Substitutions in an antibody Fv against Gar1

Our starting design was an antibody Fv, with a heavy chain (HC) and a light chain (LC), modelled against the H/ACA RNA-protein complex protein Gar1 from a Candidatus Methanomethylophilaceae archaeon. Every structure and binding effect here was computed, and none was measured.

Target: MDYLGEVETITHDGKIIVRAVTTPDVNNTVFDSLEHKIGTVKRVFGPVDSPYVTVLPTTKADLNGYLNKKTYFKGENRNGKDKGRRGRN

Starting design: VH: QVQLRESGPGLVKPSQTLSLTCTVSGDSVSNEDYAWNWIRQRPGRGLEWIGYIYYEGIIRYNPSLRSRIAISLETAKNQLSLRLSSVSAADTAIYYCARLRYDRIDSEYYIYFDFWGQGTLVTVSS VL: DIQMTQSPSSLSASVGDRVTITCRASHNIGSYLNWYQQKPGKAPKLLIYAASRLHSGVPSRFSGSGSRTDFTLTISSLQPEDFAAYYCQQSYGLPFTFGQGTRLEIK

The two are predicted to dock like this:
């Protein structure tokens, strides 16, 4: 699992926004520091090197408990895709 | 069709605050697909990104101006605003608002300024 | 900050000429580079994004190429309406930065 970033905001409609240090793929699974699933990546916005990542949580309850917590991600297996594309071309 | 239009005073005195408004039509300023930007073009200095505001109040500023900038949304009027404090002649420029679009193609994403306002000239002079 | 350096700063060319403008980034920016055209008194207009992808409605005589640090904009047969300034812009990192511009004049 790779470090994603820290939770910066909980949206009014129940999404988690992470200030990330890297760009994950949509639908990647997001975890806390204890490897518990938090949710999945819905959207990536902003510059490639420091994006904001919107995570759809697995539960809507007590989301403010995630504020300022470190998050991690694990990619989906995407057959035939090169995952090392950042900085390439 | 999306349209952006800047408005505000064309002349501002040194040390005062420059205040501009951008009115958006054909889209919502709270749309999570877009960020709303201020960009300026100073004589002889080219284009300079000032900052953007994204939904839920997420803001990023150019570090060179960060201490003097405030960008905000007025969602009821579908507007974004720029306040730039303590201006000098170096702040004389054409000020544009622009939409930053996110476009995902396959496993990659791209961002670019797809719509710009017409620009408004602000002169800082006594 | 990622610096973007355009070359040349200005050029004159005749209708029908092939024109090439270059843009160099101080950092590897992959393909995260855009090109804009700005006519006098007008706002910039997007021509190319992702280094080589033509924006909708842009004539096919415009093309872009390059990756990492070195990029080119090419006009294969210059038209009178192509008289403008051209700017590259990186979208890899904040602050977003532009090249200083290239002014294209018709002889």
């Amino acid at each position: 699992m790779d470090y994603l970033g820290e939770v910066e905001t909980i949206t009014h409609d129940g999404k988690i926004i992470v200030r990330a240090v890297t760009t994950p793929d949509v639908n990647n699974t997001v975890f806390d520091s204890l490897e518990h699933k938090i949710g999945t990546v819905k959207r990536v916005f902003g510059p490639v090197d420091s994006p904001y990542v919107t995570v759809l949580p697995t539960t809507k309850a007590d989301l403010n408990g995630y504020l300022n917590k470190k998050t991690y991600f694990k990619g989906e297996n995407r057959n035939g895709k090169d995952k090392g594309r950042r900085g390439r071309n | 069709q999306v349209q952006l239009r800047e408005s505000g005073p064309g002349l501002v005195k040194p040390s005062q605050t420059l205040s501009l408004t951008c009115t958006v039509s054909g889209d919502s300023v709270s749309n999570e697909d877009y960020a709303w930007n201020w960009i300026r073009q100073r004589p002889g200095r080219g284009l300079e990104w000032i900052g953007y505001i994204y939904y839920e109040g997420i803001i990023r500023y150019n570090p060179s101006l960060r201490s003097r900038i405030a960008i905000s949304l007025e969602t009821a009027k579908n507007q974004l605003s720029l306040r730039l404090s303590s201006v000098s002649a170096a702040d004389t420029a054409i000020y544009y608002c622009a939409r930053l679009r996110y476009d995902r193609i396959d496993s990659e994403y791209y961002i670019y300024f797809d719509f710009w306002g017409q620009g408004t000239l602000v002169t800082v002079s006594s | 900050d990622i610096q973007m350096t355009q070359s040349p700063s200005s050029l004159s060319a005749s209708v029908g000429d092939r024109v090439t403008i270059t843009c160099r980034a101080s950092h590897n920016i992959g393909s995260y580079l855009n090109w804009y055209q700005q006519k006098p008194g007008k706002a910039p207009k997007l021509l190319i994004y992702a280094a080589s992808r033509l924006h909708s409605g842009v004539p096919s005589r415009f093309s872009g190429s390059g990756s990492r640090t070195d990029f080119t904009l090419t006009i294969s047969s210059l038209q009178p309406e192509d008289f403008a300034a051209y700017y590259c812009q990186q979208s890899y990192g904040l602050p977003f930065t532009f090249g200083q511009g290239t002014r294209l004049e018709i002889k």

Numbering ran sequentially along each chain. HC A35, Y54, L100 and Y102 gathered around target F45, on a strand, while LC Y32, Y92 and L94 held the following loop, target P47 to D49. HC E32 and D33 formed salt bridges with target R43, and E32 also reached target K15.

1. With Y to F at HC position 54 and G to P at LC position 93, predicted binding stayed about the same. HC F54 kept target F45 and added G46, while LC P93 only grazed the target. The pose shifted, trading some contacts for others, and the parent sequence stayed.

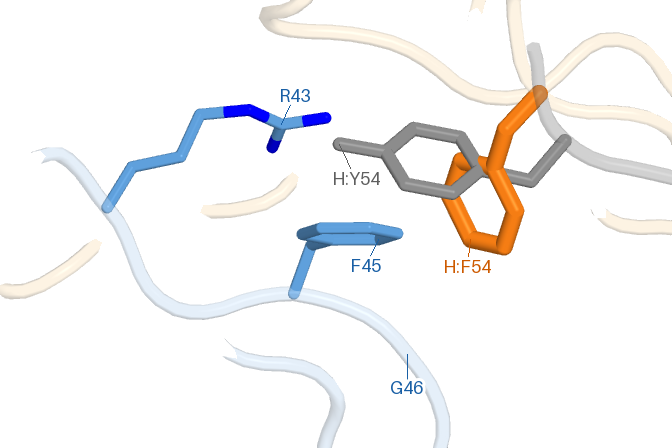
HC Y54F near target R43, F45 and G46, with the old side chain gray, the new one orange and target residues blue. In every panel, a dashed line is a polar contact in that particular model; some don't hold up in repeat predictions, and the text doesn't count them.

2. Here's what E to D at HC position 32 and G to V at LC position 93 did: they sharply lowered predicted affinity. The mutant could not be placed reliably. A shorter acid may have fallen short of target K15 and R43, but the valine could equally have been responsible.

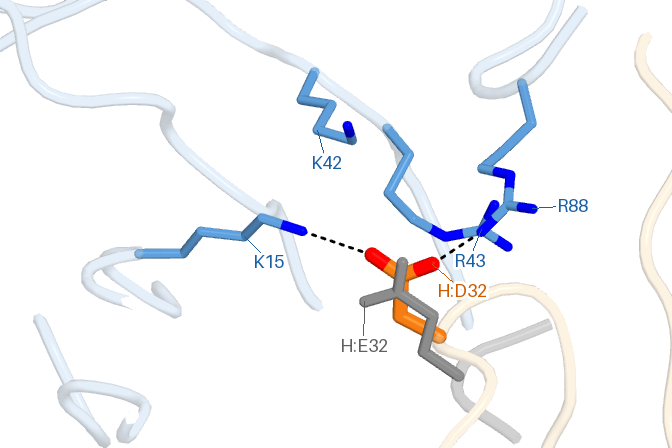
HC E32D near target K15, K42, R43 and R88.

3. Y to D at HC position 55, with I to V at HC position 111, was expected to lower affinity. The original side chains had rested on target I17 and G46, respectively. Both replacements offered less nonpolar surface, though without a trustworthy pose that explanation remained a guess.

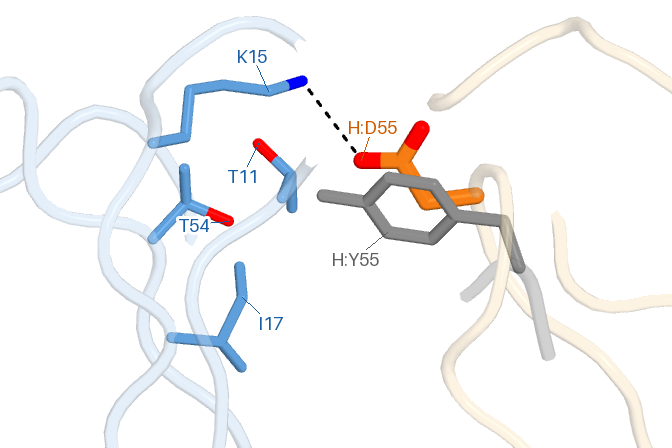
HC Y55D near target T11, K15, I17 and T54.

4. When E to Q at HC position 56 and S to V at HC position 107 were introduced, predicted binding hardly moved. HC Q56 still lay against target T11 and hydrogen-bonded to H12, through its backbone, so the charge seemed dispensable. HC V107 merely brushed the target. We kept the parent sequence.

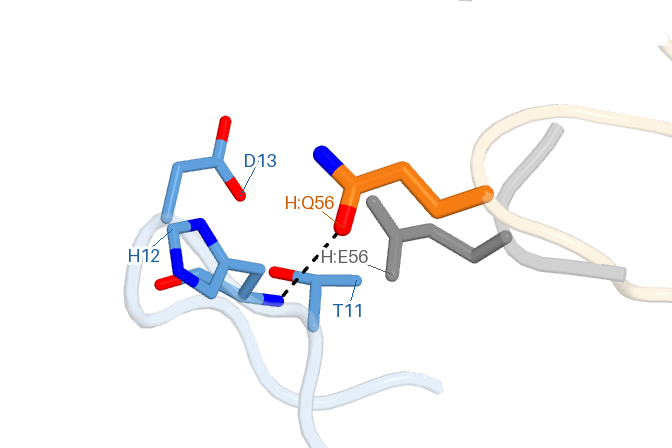
HC E56Q near target T11, H12 and D13.

5. Next came A to Y at HC position 35 and I to V at HC position 58, which lowered predicted affinity and left the pose uncertain. Tyrosine may have crowded target F45, where alanine had fitted, or valine may have loosened the packing on target I17 and Y52.

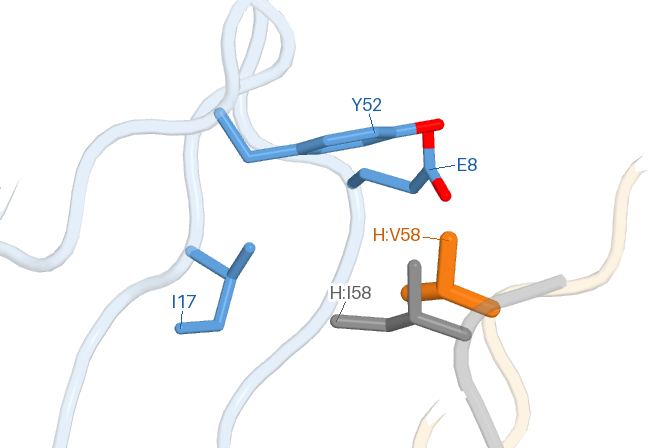
HC I58V near target E8, I17 and Y52.

6. Y to L at LC position 92 was expected to raise affinity. Like tyrosine, leucine packed against target V48 and D49 and made backbone-to-backbone hydrogen bonds with them. The ring was apparently unnecessary, although these unchanged contacts did not explain the gain. This mutant became the parent sequence.

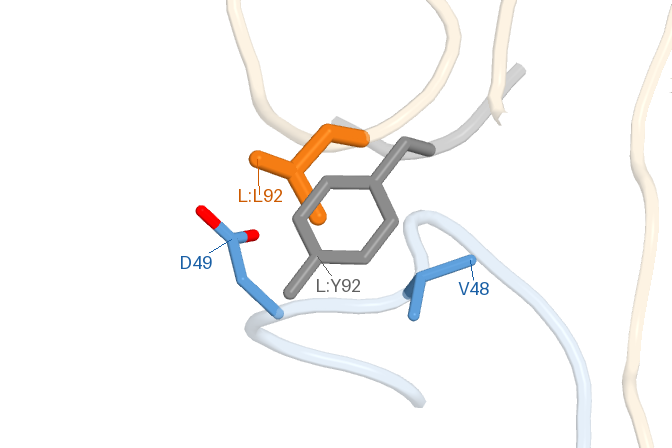
LC Y92L near target V48 and D49.

7. If Y to R went in at HC position 54, binding was predicted to weaken. Arginine still touched target F45, but lost target Y52 and brought a positive charge close to target R43. Repulsion plausibly contributed, and in the shifted pose HC A35 and Y55 also lost their packing.

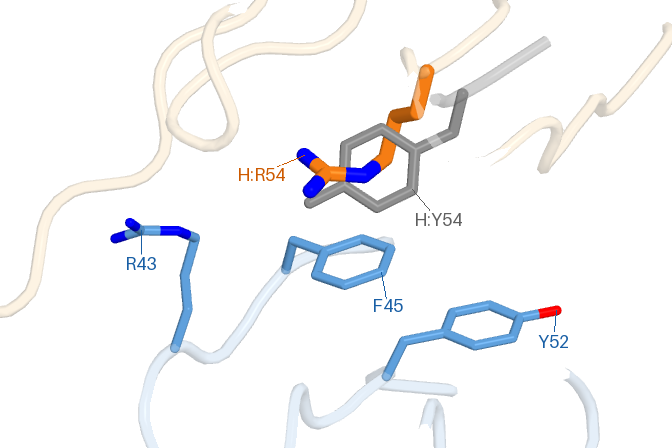
HC Y54R near target R43, F45 and Y52.

8. Here's what Y to A at LC position 32 did: it lowered predicted affinity. Tyrosine had covered target V48, whereas alanine made no lasting contact. A methyl group was probably too short to shield that hydrophobic side chain.

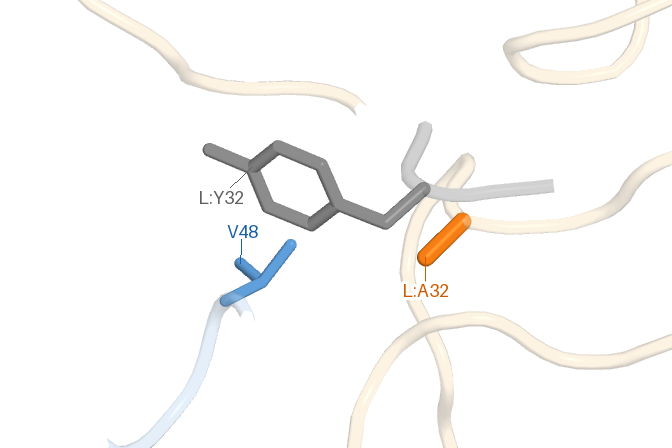
LC Y32A near target V48.

9. E to Q at HC position 32, with I to K at HC position 58, was expected to lower affinity greatly. No dependable pose emerged. Glutamine could not keep the salt bridge to target K15, and lysine put a charge where isoleucine had met target I17 and Y52. Either could have been costly.

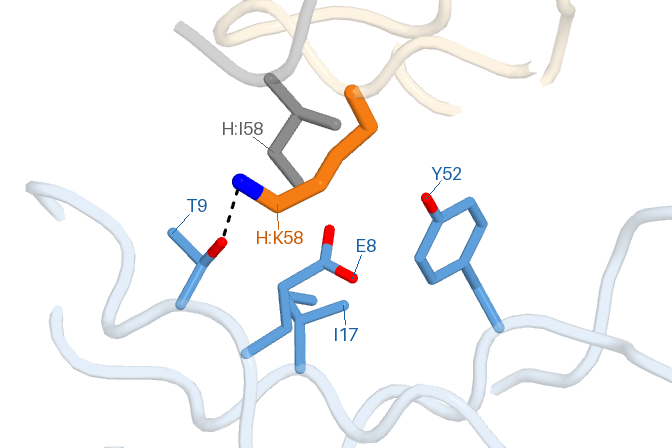
HC I58K near target E8, T9, I17 and Y52.

10. With L to I at HC position 100 and S to Y at HC position 107, predicted binding improved. HC I100 let go of target F45, while HC Y107 lay against target D25, where serine had held nothing steadily. The pose shifted, bringing HC I58 onto target F45 and HC Y102 onto target G46. Neither substitution could take sole credit, and both entered the parent sequence.

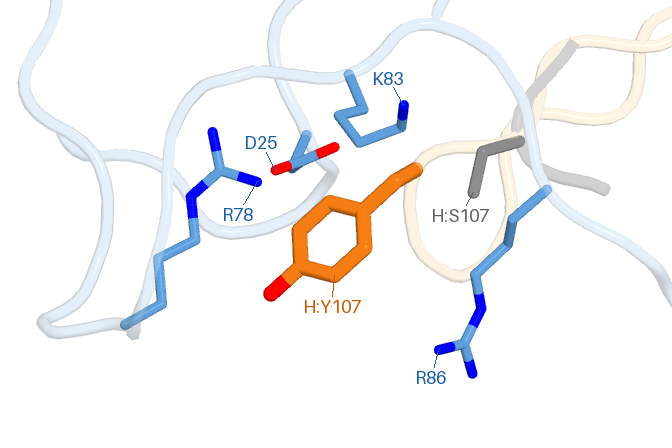
HC S107Y near target D25, R78, K83 and R86.

11. As for I to Q at HC position 111, it lowered predicted affinity. Glutamine traded packing on target P47 for a hydrogen bond to the target G46 backbone, and HC Y102 gained one too. But HC R104 lost its hold on target T23 and V44, which perhaps outweighed those bonds.

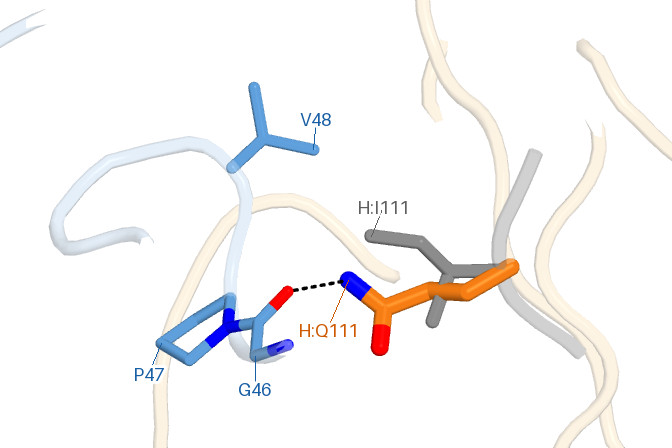
HC I111Q near target G46, P47 and V48.

12. Y to F at HC position 54, with R to Y at HC position 104, was expected to lower affinity. HC F54 stayed on target F45. HC R104 had made a salt bridge with target D25, hydrogen-bonded to the T23 and P24 backbone, and packed on T23, V26 and V44. Tyrosine only leaned on target R88. The pose moved, and HC E56 and Y107 lost contacts too, so the cost may have been spread widely.

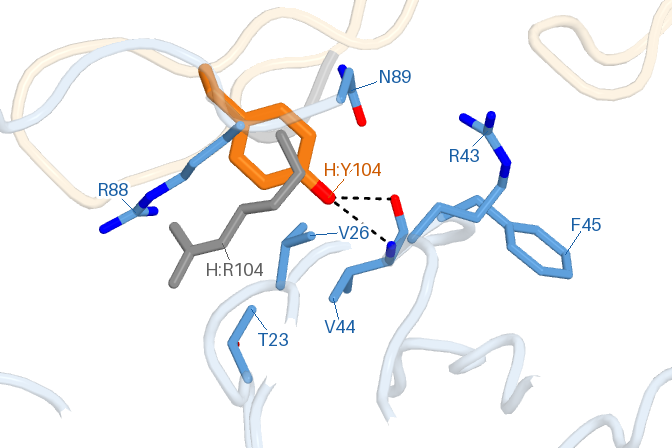
HC R104Y near target T23, V26, V44 and R88.

13. When Y to F at HC position 54 came with E to Y at HC position 108, predicted binding weakened greatly. HC F54 again kept target F45. HC E108 had lain against target R86 and R88, whereas tyrosine just grazed N79, and HC R104 and Y107 each lost packing. An acid probably suited those arginines better, though that substitution was not tested alone.

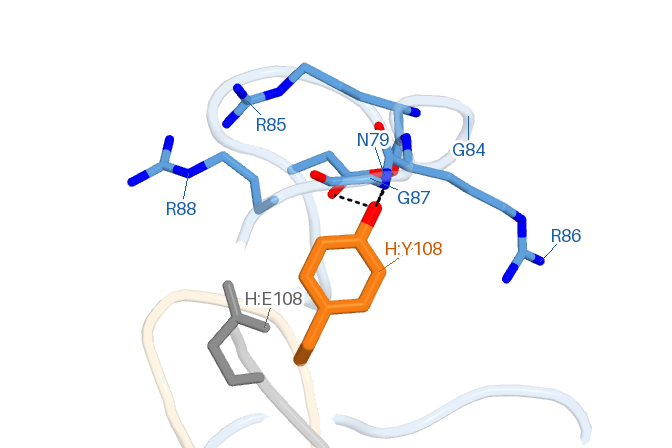
HC E108Y near target N79, R86 and R88.

14. Here's what Y to D at HC position 107 did: it lowered predicted affinity. A ring resting on target D25 became a negative charge beside it, which likely repelled. HC R104 also slipped off target T23 and V44.

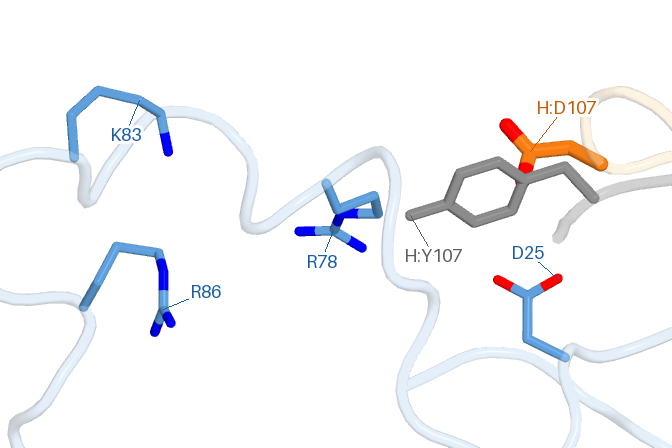
HC Y107D near target D25, R78, K83 and R86.

15. R to Y at HC position 104, with I to Q at HC position 111, was expected to raise affinity. In a shifted pose, HC Y104 packed on target R88 and hydrogen-bonded to the target V44 backbone. HC Q111 and Y102 bonded to the backbone of target G46, and HC Y109 to that of target P47. Each substitution had appeared in a losing mutant, so they seemed to depend on each other: perhaps glutamine unsettled arginine but suited the pose available with tyrosine. Both were kept.

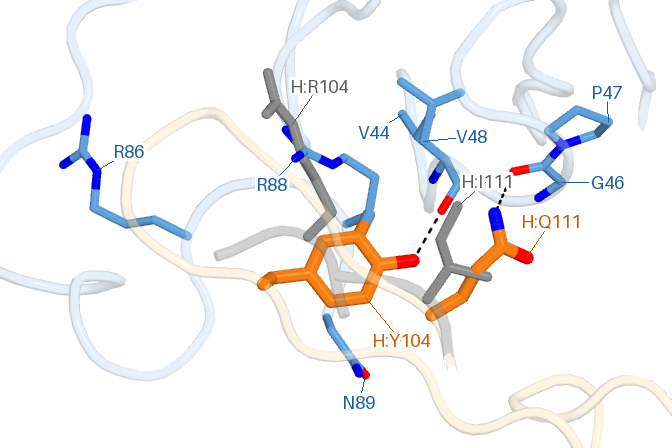
HC R104Y and I111Q near target V44, G46, P47 and R88, with the parent laid onto the mutant's pose.

That mutant was the best overall, carrying LC Y92L and HC L100I, R104Y, S107Y and I111Q. Its predicted binding was far better than the starting design's, with moderate confidence in the interface.

Final design: VH: QVQLRESGPGLVKPSQTLSLTCTVSGDSVSNEDYAWNWIRQRPGRGLEWIGYIYYEGIIRYNPSLRSRIAISLETAKNQLSLRLSSVSAADTAIYYCARIRYDYIDYEYYQYFDFWGQGTLVTVSS VL: DIQMTQSPSSLSASVGDRVTITCRASHNIGSYLNWYQQKPGKAPKLLIYAASRLHSGVPSRFSGSGSRTDFTLTISSLQPEDFAAYYCQQSLGLPFTFGQGTRLEIK

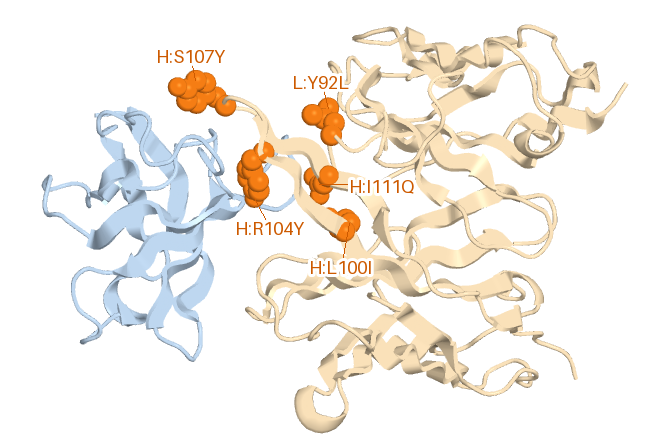
The whole final complex, with the target pale blue, the binder pale orange and side chains that differ from the start as orange spheres.

So what did this target want? The predictions favored covering target V44 to D49. HC Y54, I58, Y102 and Y109 surrounded target F45 with aromatic and aliphatic surface, while LC Y32, L92 and L94 packed against the loop beyond it. They favored hydrogen bonds to the backbone of that stretch, with HC Y104 and Q111 installed as a pair. At the edges, they favored tyrosine at HC 107 against target D25 and R78 and, less certainly, glutamate at HC 32 near target K15 and K42 and at HC 108 toward the arginine-rich tail. They disfavored a positive charge at HC 54, a negative charge at HC 107, a small side chain at LC 32, and glutamine at HC 111 while HC 104 remained arginine.